Researcher: A loop proline is the landmark of this site on a bacterial ChrR-like cupin domain-containing protein. The target sequence is: MTTTLHRLFGATVLTLLLTATGAYSEPLEASRLTPDELKWVVMPNGVARAYLAGDDKKPGVYAYLARIPANFKNLPHWHPDERVVTVISGTMYIGYGEQFDEGRLKALPAGSFWTEPAKQAHFTWAKTGEVVIYVVGMGPSGTTQVAPAGEKQ

The starting minibinder, 65 residues long, is: MTIEEEMEELREIIAKLEKKPPGDYRDQNLEMAKGYLKILENGEADNPYFGKEELEKFIRRAKAQ

Modelled complex:
């Protein structure tokens, strides 16, 4: 009386569809734009933007122009990403810190450059007229306003 | 909120801020509220750079102040 236990080990080829869901941004598309081909969109705060490359809501490089109205103050704020900025036209007044302080502003005329390190608060003023800047960063980006001194969140 | 409800909230915020004395934060919030209202009145809420979630966050913060 012999009981044979049948174990069927199918050589099931486990076709593991490894979907590598890495955090890759899509490659930039080849593009060449003249100033007249730019699409300017006015933001709620009155700053206009013309997007040049990428998407600042997604991982990866993005680039846009911003047109900032005369006398516009951008009160202390920060971004989660590393950003670099070139002044295209006009003069931007920029300072670092969590309180708007005219004594910390540096005048940056056209051709000037500044950095916006991740989560470092900064503030700007288009004190003497309209300013156009060129912004490049590594998305995703965003803006966090710094509360005024003496005000709780 | 519906677009009509958002516009009404923005009108109330604008009226409240206009009664406050000028100042950097008051002026920034007033310009923001006016800018949002203009976008909605123009039927431009489908603008890819318009943030409905950010608008509703702005309304909540502005009403709490």
């Amino acid at each position: 009386m012999t009981t044979t236990l049948h174990r069927l080990f199918g050589a099931t080829v486990l076709t593991l569809l490894l979907t590598a869901t890495g955090a890759y941004s899509e490659p930039l598309e080849a593009s060449r734009l003249t100033p007249d081909e730019l699409k300017w969109v006015v933001m709620p705060n009155g700053v206009a933007r013309a997007y040049l490359a990428g998407d600042d809501k997604k991982p990866g490089v993005y680039a846009y122009l911003a047109r900032i109205p005369a006398n516009f103050k951008n009160l202390p704020h920060w971004h989660p990403d590393e950003r670099v900025v070139t002044v295209i036209s006009g003069t931007m007044y920029i300072g670092y810190g969590e309180q708007f302080d005219e004594g910390r502003l540096k005048a940056l005329p056209a051709g000037s450059f500044w950095t916006e390190p991740a989560k470092q608060a900064h503030f700007t003023w288009a004190k003497t007229g309209e300013v156009v800047i060129y912004v490049v960063g590594m998305g995703p980006s965003g803006t966090t306003q710094v509360a005024p001194a003496g005000e709780k969140q | 909120m519906t677009i009509e409800e958002e516009m009404e909230e923005l009108r109330e915020i604008i009226a409240k801020l206009e009664k406050k004395p000028p100042g950097d934060y008051r002026d920034q919030n007033l310009e923001m509220a006016k800018g949002y209202l203009k976008i909605l009145e123009n039927g431009e809420a489908d603008n890819p750079y318009f943030g409905k979630e950010e608008l509703e966050k702005f309304i909540r913060r502005a009403k709490a102040q």

How do they meet?

Modeller: All the structures and binding effects I describe are computed, not measured. The binder's second helix lays M32, Y36 and I39 against that proline, the target's P44. From the same helix, D24, Y25 and Q28 gather around target L75, while the binder's loop residue Y49 rests on target V41 and Y51. Each variant is made from and compared with the best design so far, which I call the reference.

Researcher: What does G to M at position 35 do?

Modeller: It brings a large predicted loss. G35, in the binder's second helix, only grazes target P44, and with methionine the binder cannot be placed reliably. Glycine may let the helix approach the target's loop more closely than a long side chain allows.

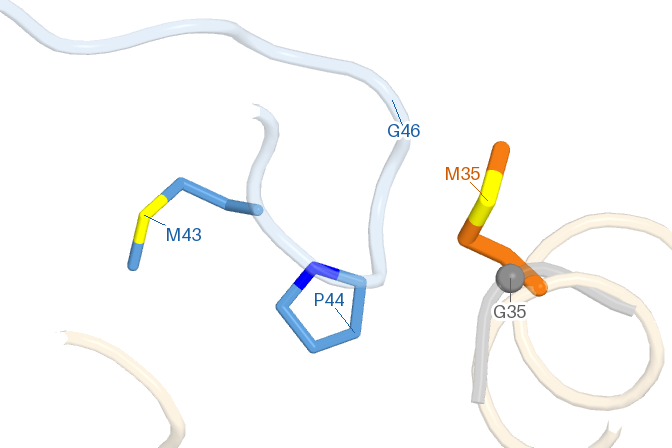
G to M at position 35, with the old residue in gray, the new one in orange, and target M43, P44 and G46 in blue. Throughout, dashed lines are the polar contacts of just the one model drawn; the description keeps to bonds found in a majority of the models.

Researcher: And D to Y at position 24?

Modeller: Predicted binding is about the same. The aspartate forms a salt bridge with target K73 and touches L75. Tyrosine gives up the bridge, keeps L75 and reaches target A147, P148 and E151. The binder shifts, however, and its Y25 and Q28 leave L75, so new and lost contacts may cancel. The reference keeps aspartate.

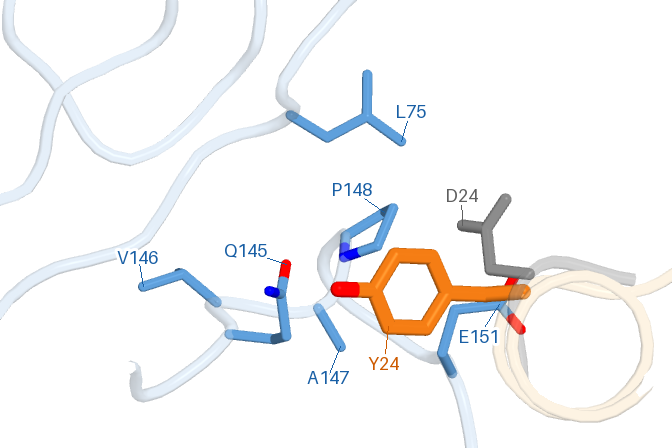
D to Y at position 24, with the old binder laid onto the new pose, near target L75, A147, P148 and E151.

Researcher: What about D to P at position 24?

Modeller: That is a predicted loss, with no dependable arrangement of the complex. Since tyrosine drops the same salt bridge at no net cost, I suspect the backbone: proline is rigid, lacks an amide hydrogen and may disturb the second helix.

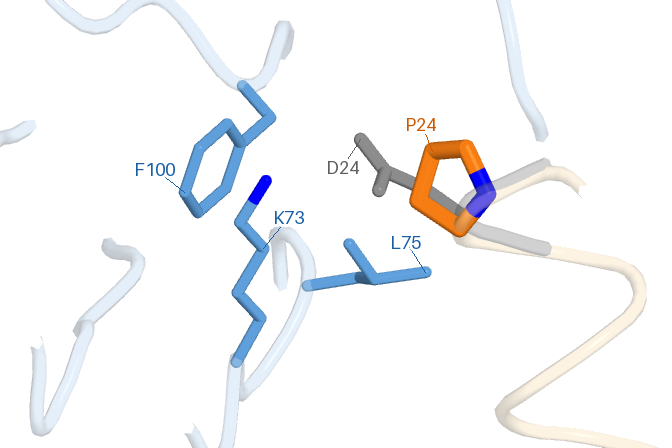
D to P at position 24, beside target K73, L75 and F100.

Researcher: How does E to F at position 31 fare?

Modeller: The result is a predicted loss. This second-helix glutamate has only marginal contact with target P44, and the variant's placement is uncertain. An aromatic ring may suit these surroundings poorly, but there are no trustworthy contacts to show why.

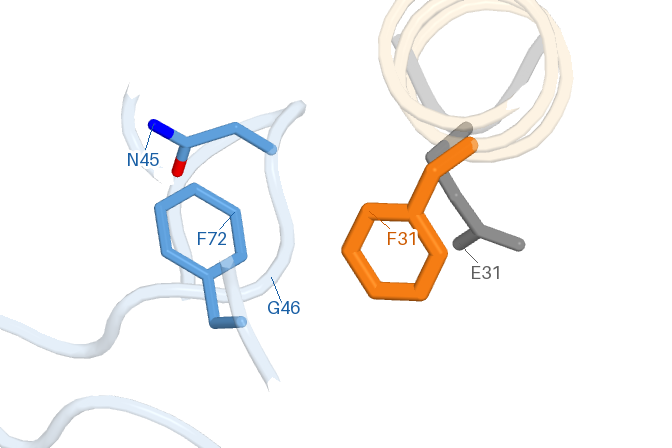
E to F at position 31, beside target N45, G46 and F72.

Researcher: In the binder's loop, what comes of N to H at position 47?

Modeller: The prediction hardly moves. Asparagine skims target V41, whereas the histidine ring sits against it. That extra contact apparently adds little, and the substitution is not kept.

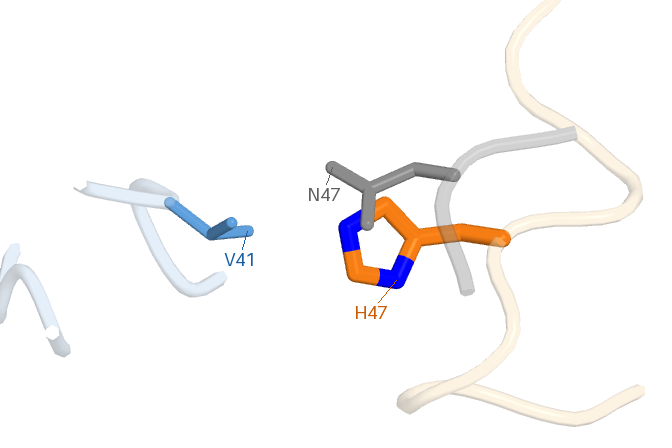
N to H at position 47, next to target V41.

Researcher: And Y to M at position 49, in that same loop?

Modeller: Predicted binding holds level. Flexible methionine preserves the tyrosine's contacts with target V41 and Y51 and extends to M43 and R49. Touching more residues brings no evident advantage here, so tyrosine stays.

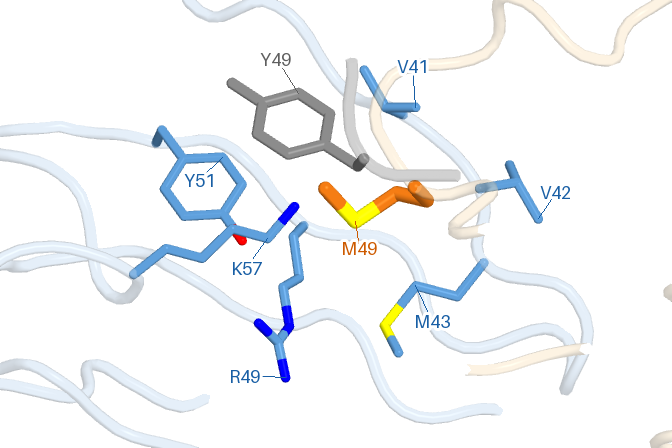
Y to M at position 49, among target V41, M43, R49 and Y51.

Researcher: What happens with G to I at position 35?

Modeller: A large predicted loss follows. Where glycine sits lightly by target P44, isoleucine leaves the binder without a convincing position. A branched side chain thus fares like the unbranched methionine, which suggests a shortage of room.

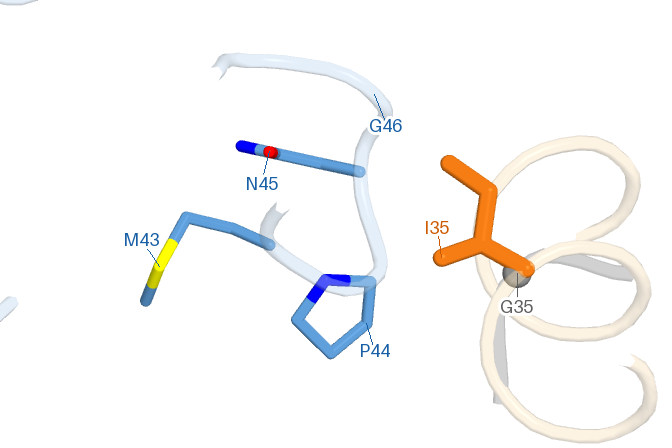
G to I at position 35, with the variant laid onto the earlier design's pose, near target M43, P44, N45 and G46.

Researcher: How about Y to I at position 49?

Modeller: There is no real predicted change, and the reference stands. Like methionine, isoleucine retains target V41 and Y51 and adds M43 and R49. This patch seems to accept several hydrophobic shapes without needing an aromatic ring.

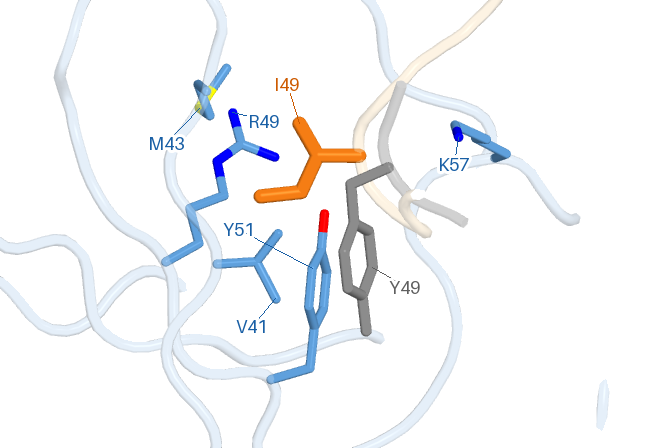
Y to I at position 49, among target V41, M43, R49 and Y51.

Researcher: What does M to I at position 32 do on the second helix?

Modeller: It is neutral in the prediction. Methionine lies against target P44 and N45, while the shorter isoleucine reaches only N45. Elsewhere, binder Y49 picks up a backbone hydrogen bond to target K57, which might compensate. Methionine remains.

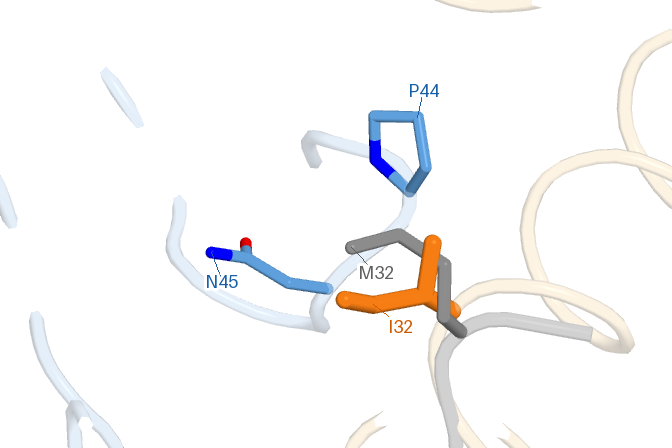
M to I at position 32, beside target P44 and N45.

Researcher: And E to R at position 31?

Modeller: This gives a predicted gain and becomes the reference. Glutamate merely brushes target P44, but arginine lies against N45 and F72 and hydrogen bonds to the backbones of N45 and K73. Its long chain ends in hydrogen bond donors suited to backbone carbonyls. Neither glutamate nor phenylalanine offers those, which plausibly explains the difference.

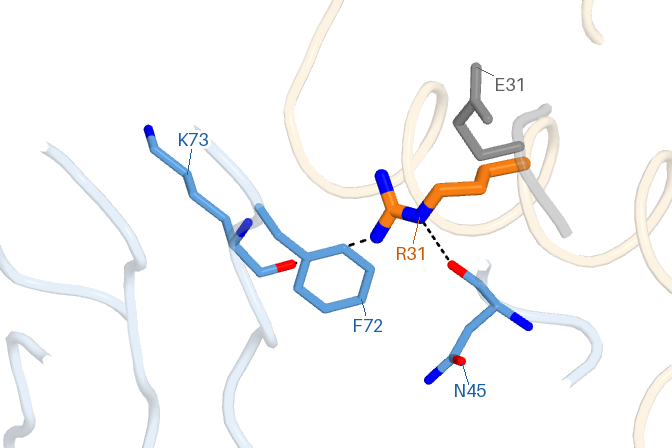
E to R at position 31, beside target N45, F72 and K73.

Researcher: With R31 carried forward, what does Q to K at position 65 do?

Modeller: Predicted binding is essentially unchanged. The binder's terminal residue trades contact with target E151 for contact with K152. The added positive charge forms no salt bridge with E151, and glutamine is retained.

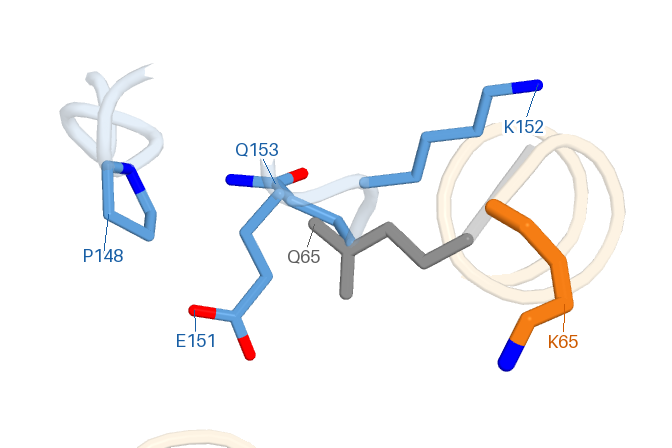
Q to K at position 65, near target P148, E151, K152 and Q153.

Researcher: What about P to A at position 48?

Modeller: Neither a predicted gain nor a loss emerges. The binder's loop proline makes a backbone hydrogen bond to target K57, while alanine has no persistent contact. That bond appears dispensable, though the reference keeps proline.

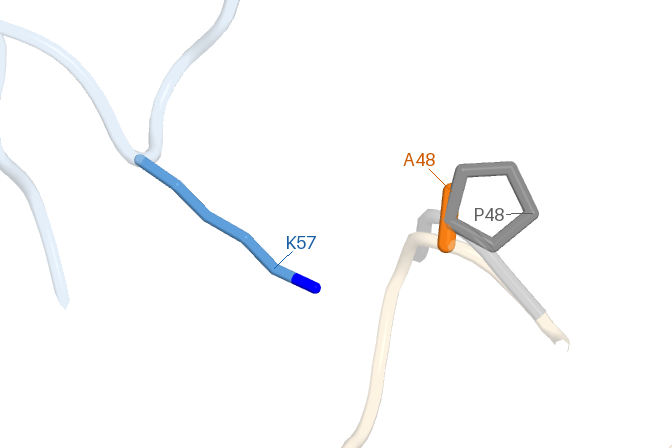
P to A at position 48, next to target K57.

Researcher: How does I to W at position 39 compare?

Modeller: The two are predicted to bind about equally. Tryptophan keeps the second helix's contact with target P44, adds M43 and hydrogen bonds to the V42 backbone. Binder F50 also gains a backbone hydrogen bond to target K57. The contacts do not explain why these additions bring no benefit, and isoleucine stays.

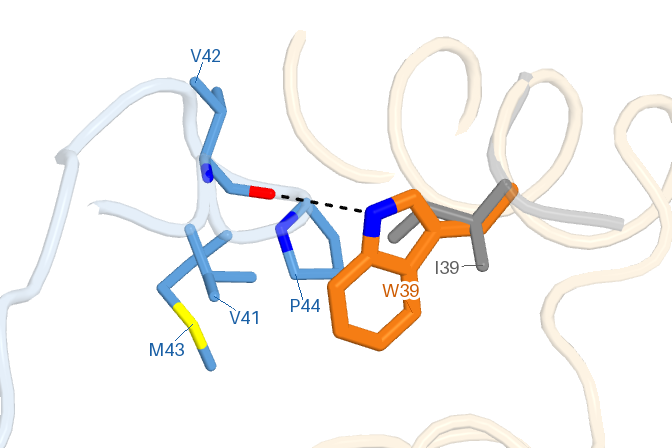
I to W at position 39, beside target V41, V42, M43 and P44.

Researcher: On the third helix, what comes of R to S at position 61?

Modeller: It leaves the prediction much as it is. Arginine only just reaches target Q153, and the small serine makes no lasting contact. There seems to be little interaction to lose, and serine is not adopted.

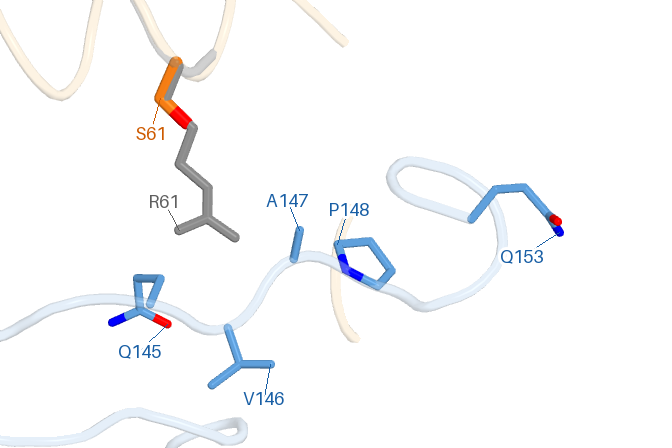
R to S at position 61, near target Q145, V146, A147 and Q153.

Researcher: And Q to L at position 28?

Modeller: That substitution produces a predicted loss. From the second helix, glutamine rests on target L75 and hydrogen bonds to both its backbone and Q145. Leucine still touches L75, but its side chain can make neither bond. The polar amide is probably what matters, so glutamine remains.

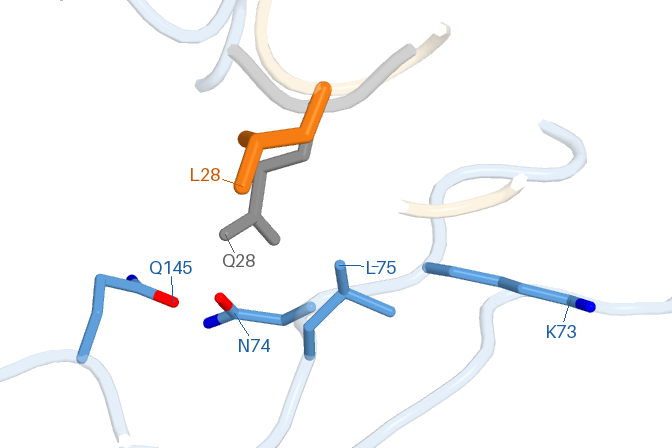
Q to L at position 28, beside target K73, N74, L75 and Q145.

Researcher: What does G to F at position 35 do?

Modeller: It comes out as a predicted loss. The ring covers target V42, M43 and P44, where glycine scarcely meets P44. Yet binder Q28 and R31 lose their hydrogen bonds to the target backbone at L75 and K73 respectively, and binder I39 leaves P44. I infer that bulk here displaces the helix, consistent with methionine and isoleucine. Glycine stays.

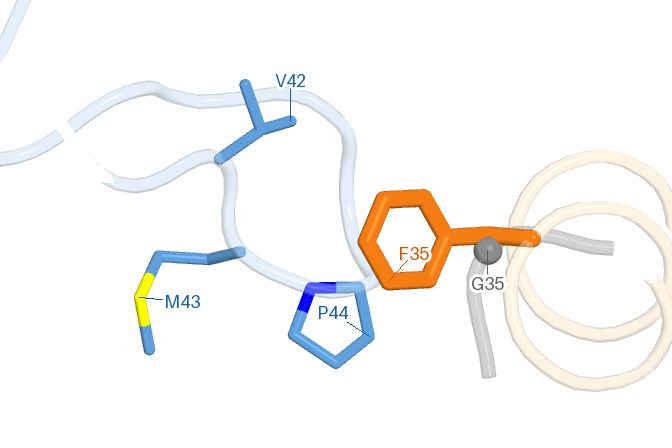
G to F at position 35, beside target V42, M43 and P44.

Researcher: How about R to F at position 61?

Modeller: The predicted gain is large, making this the new reference. In place of arginine's glancing contact with target Q153, phenylalanine lies along Q145, V146 and A147. Binder Y25 gains a hydrogen bond to the V146 backbone, and binder E54 meets target G142 and bonds to the T143 backbone. Binder M32 and Y49 lose contact with target P44 and M43 respectively. The ring probably seats the third helix against this loop by supplying a broad nonpolar face that arginine and serine lack.

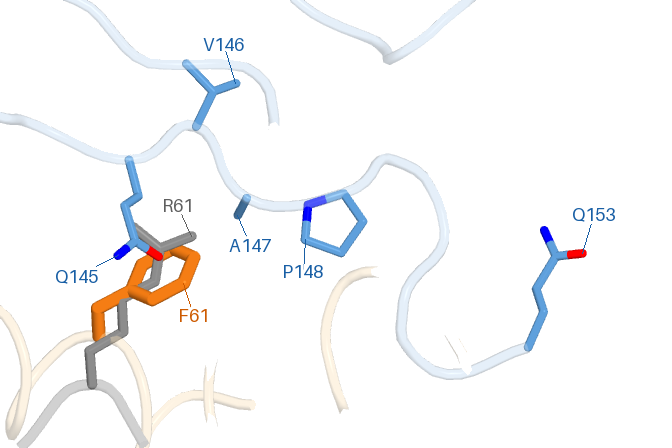
R to F at position 61, near target Q145, V146, A147 and Q153.

Researcher: Which design is best overall?

Modeller: The one combining E to R at position 31 with R to F at position 61. It shows a large predicted gain over the start, and its interface is modelled with confidence. Its sequence is: MTIEEEMEELREIIAKLEKKPPGDYRDQNLRMAKGYLKILENGEADNPYFGKEELEKFIRFAKAQ

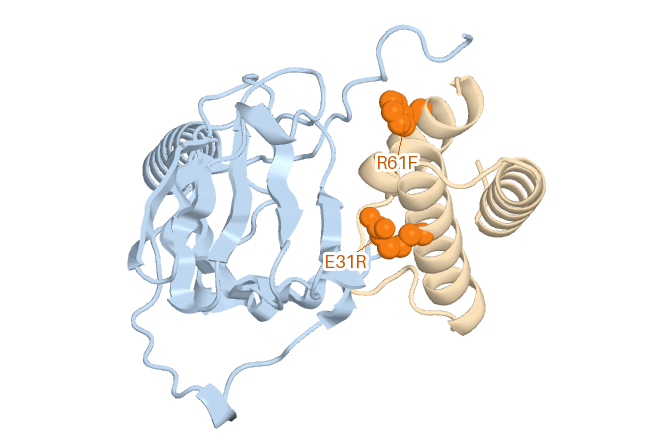
The final complex, with the target in pale blue, the binder in pale orange and the substituted side chains, R31 and F61, as orange spheres.

Researcher: So what does this target want from a binder?

Modeller: The predictions favor side chains that lie along the target's loops and hydrogen bond to its exposed backbone. On the binder, that means an aromatic ring at position 61 against target Q145 to A147, a long hydrogen bond donor such as arginine at 31 by target N45 and F72, and a glutamine amide at 28 by target L75. Position 35 is best left as glycine, with binder Y36 and I39 covering target P44. Binder Y25 adds a hydrogen bond to the target backbone at V146, as do binder E54 and K57 at T143.

There is more freedom at binder positions 32, 39 and 49, where the alternative hydrophobic side chains leave predicted binding about level, and the substitutions at 47, 48 and 65 matter little. The predictions argue against bulk at 35, proline at 24, phenylalanine at 31 and leucine at 28. They also give no reason to pursue extra contact for its own sake, especially where it costs neighbouring hydrogen bonds.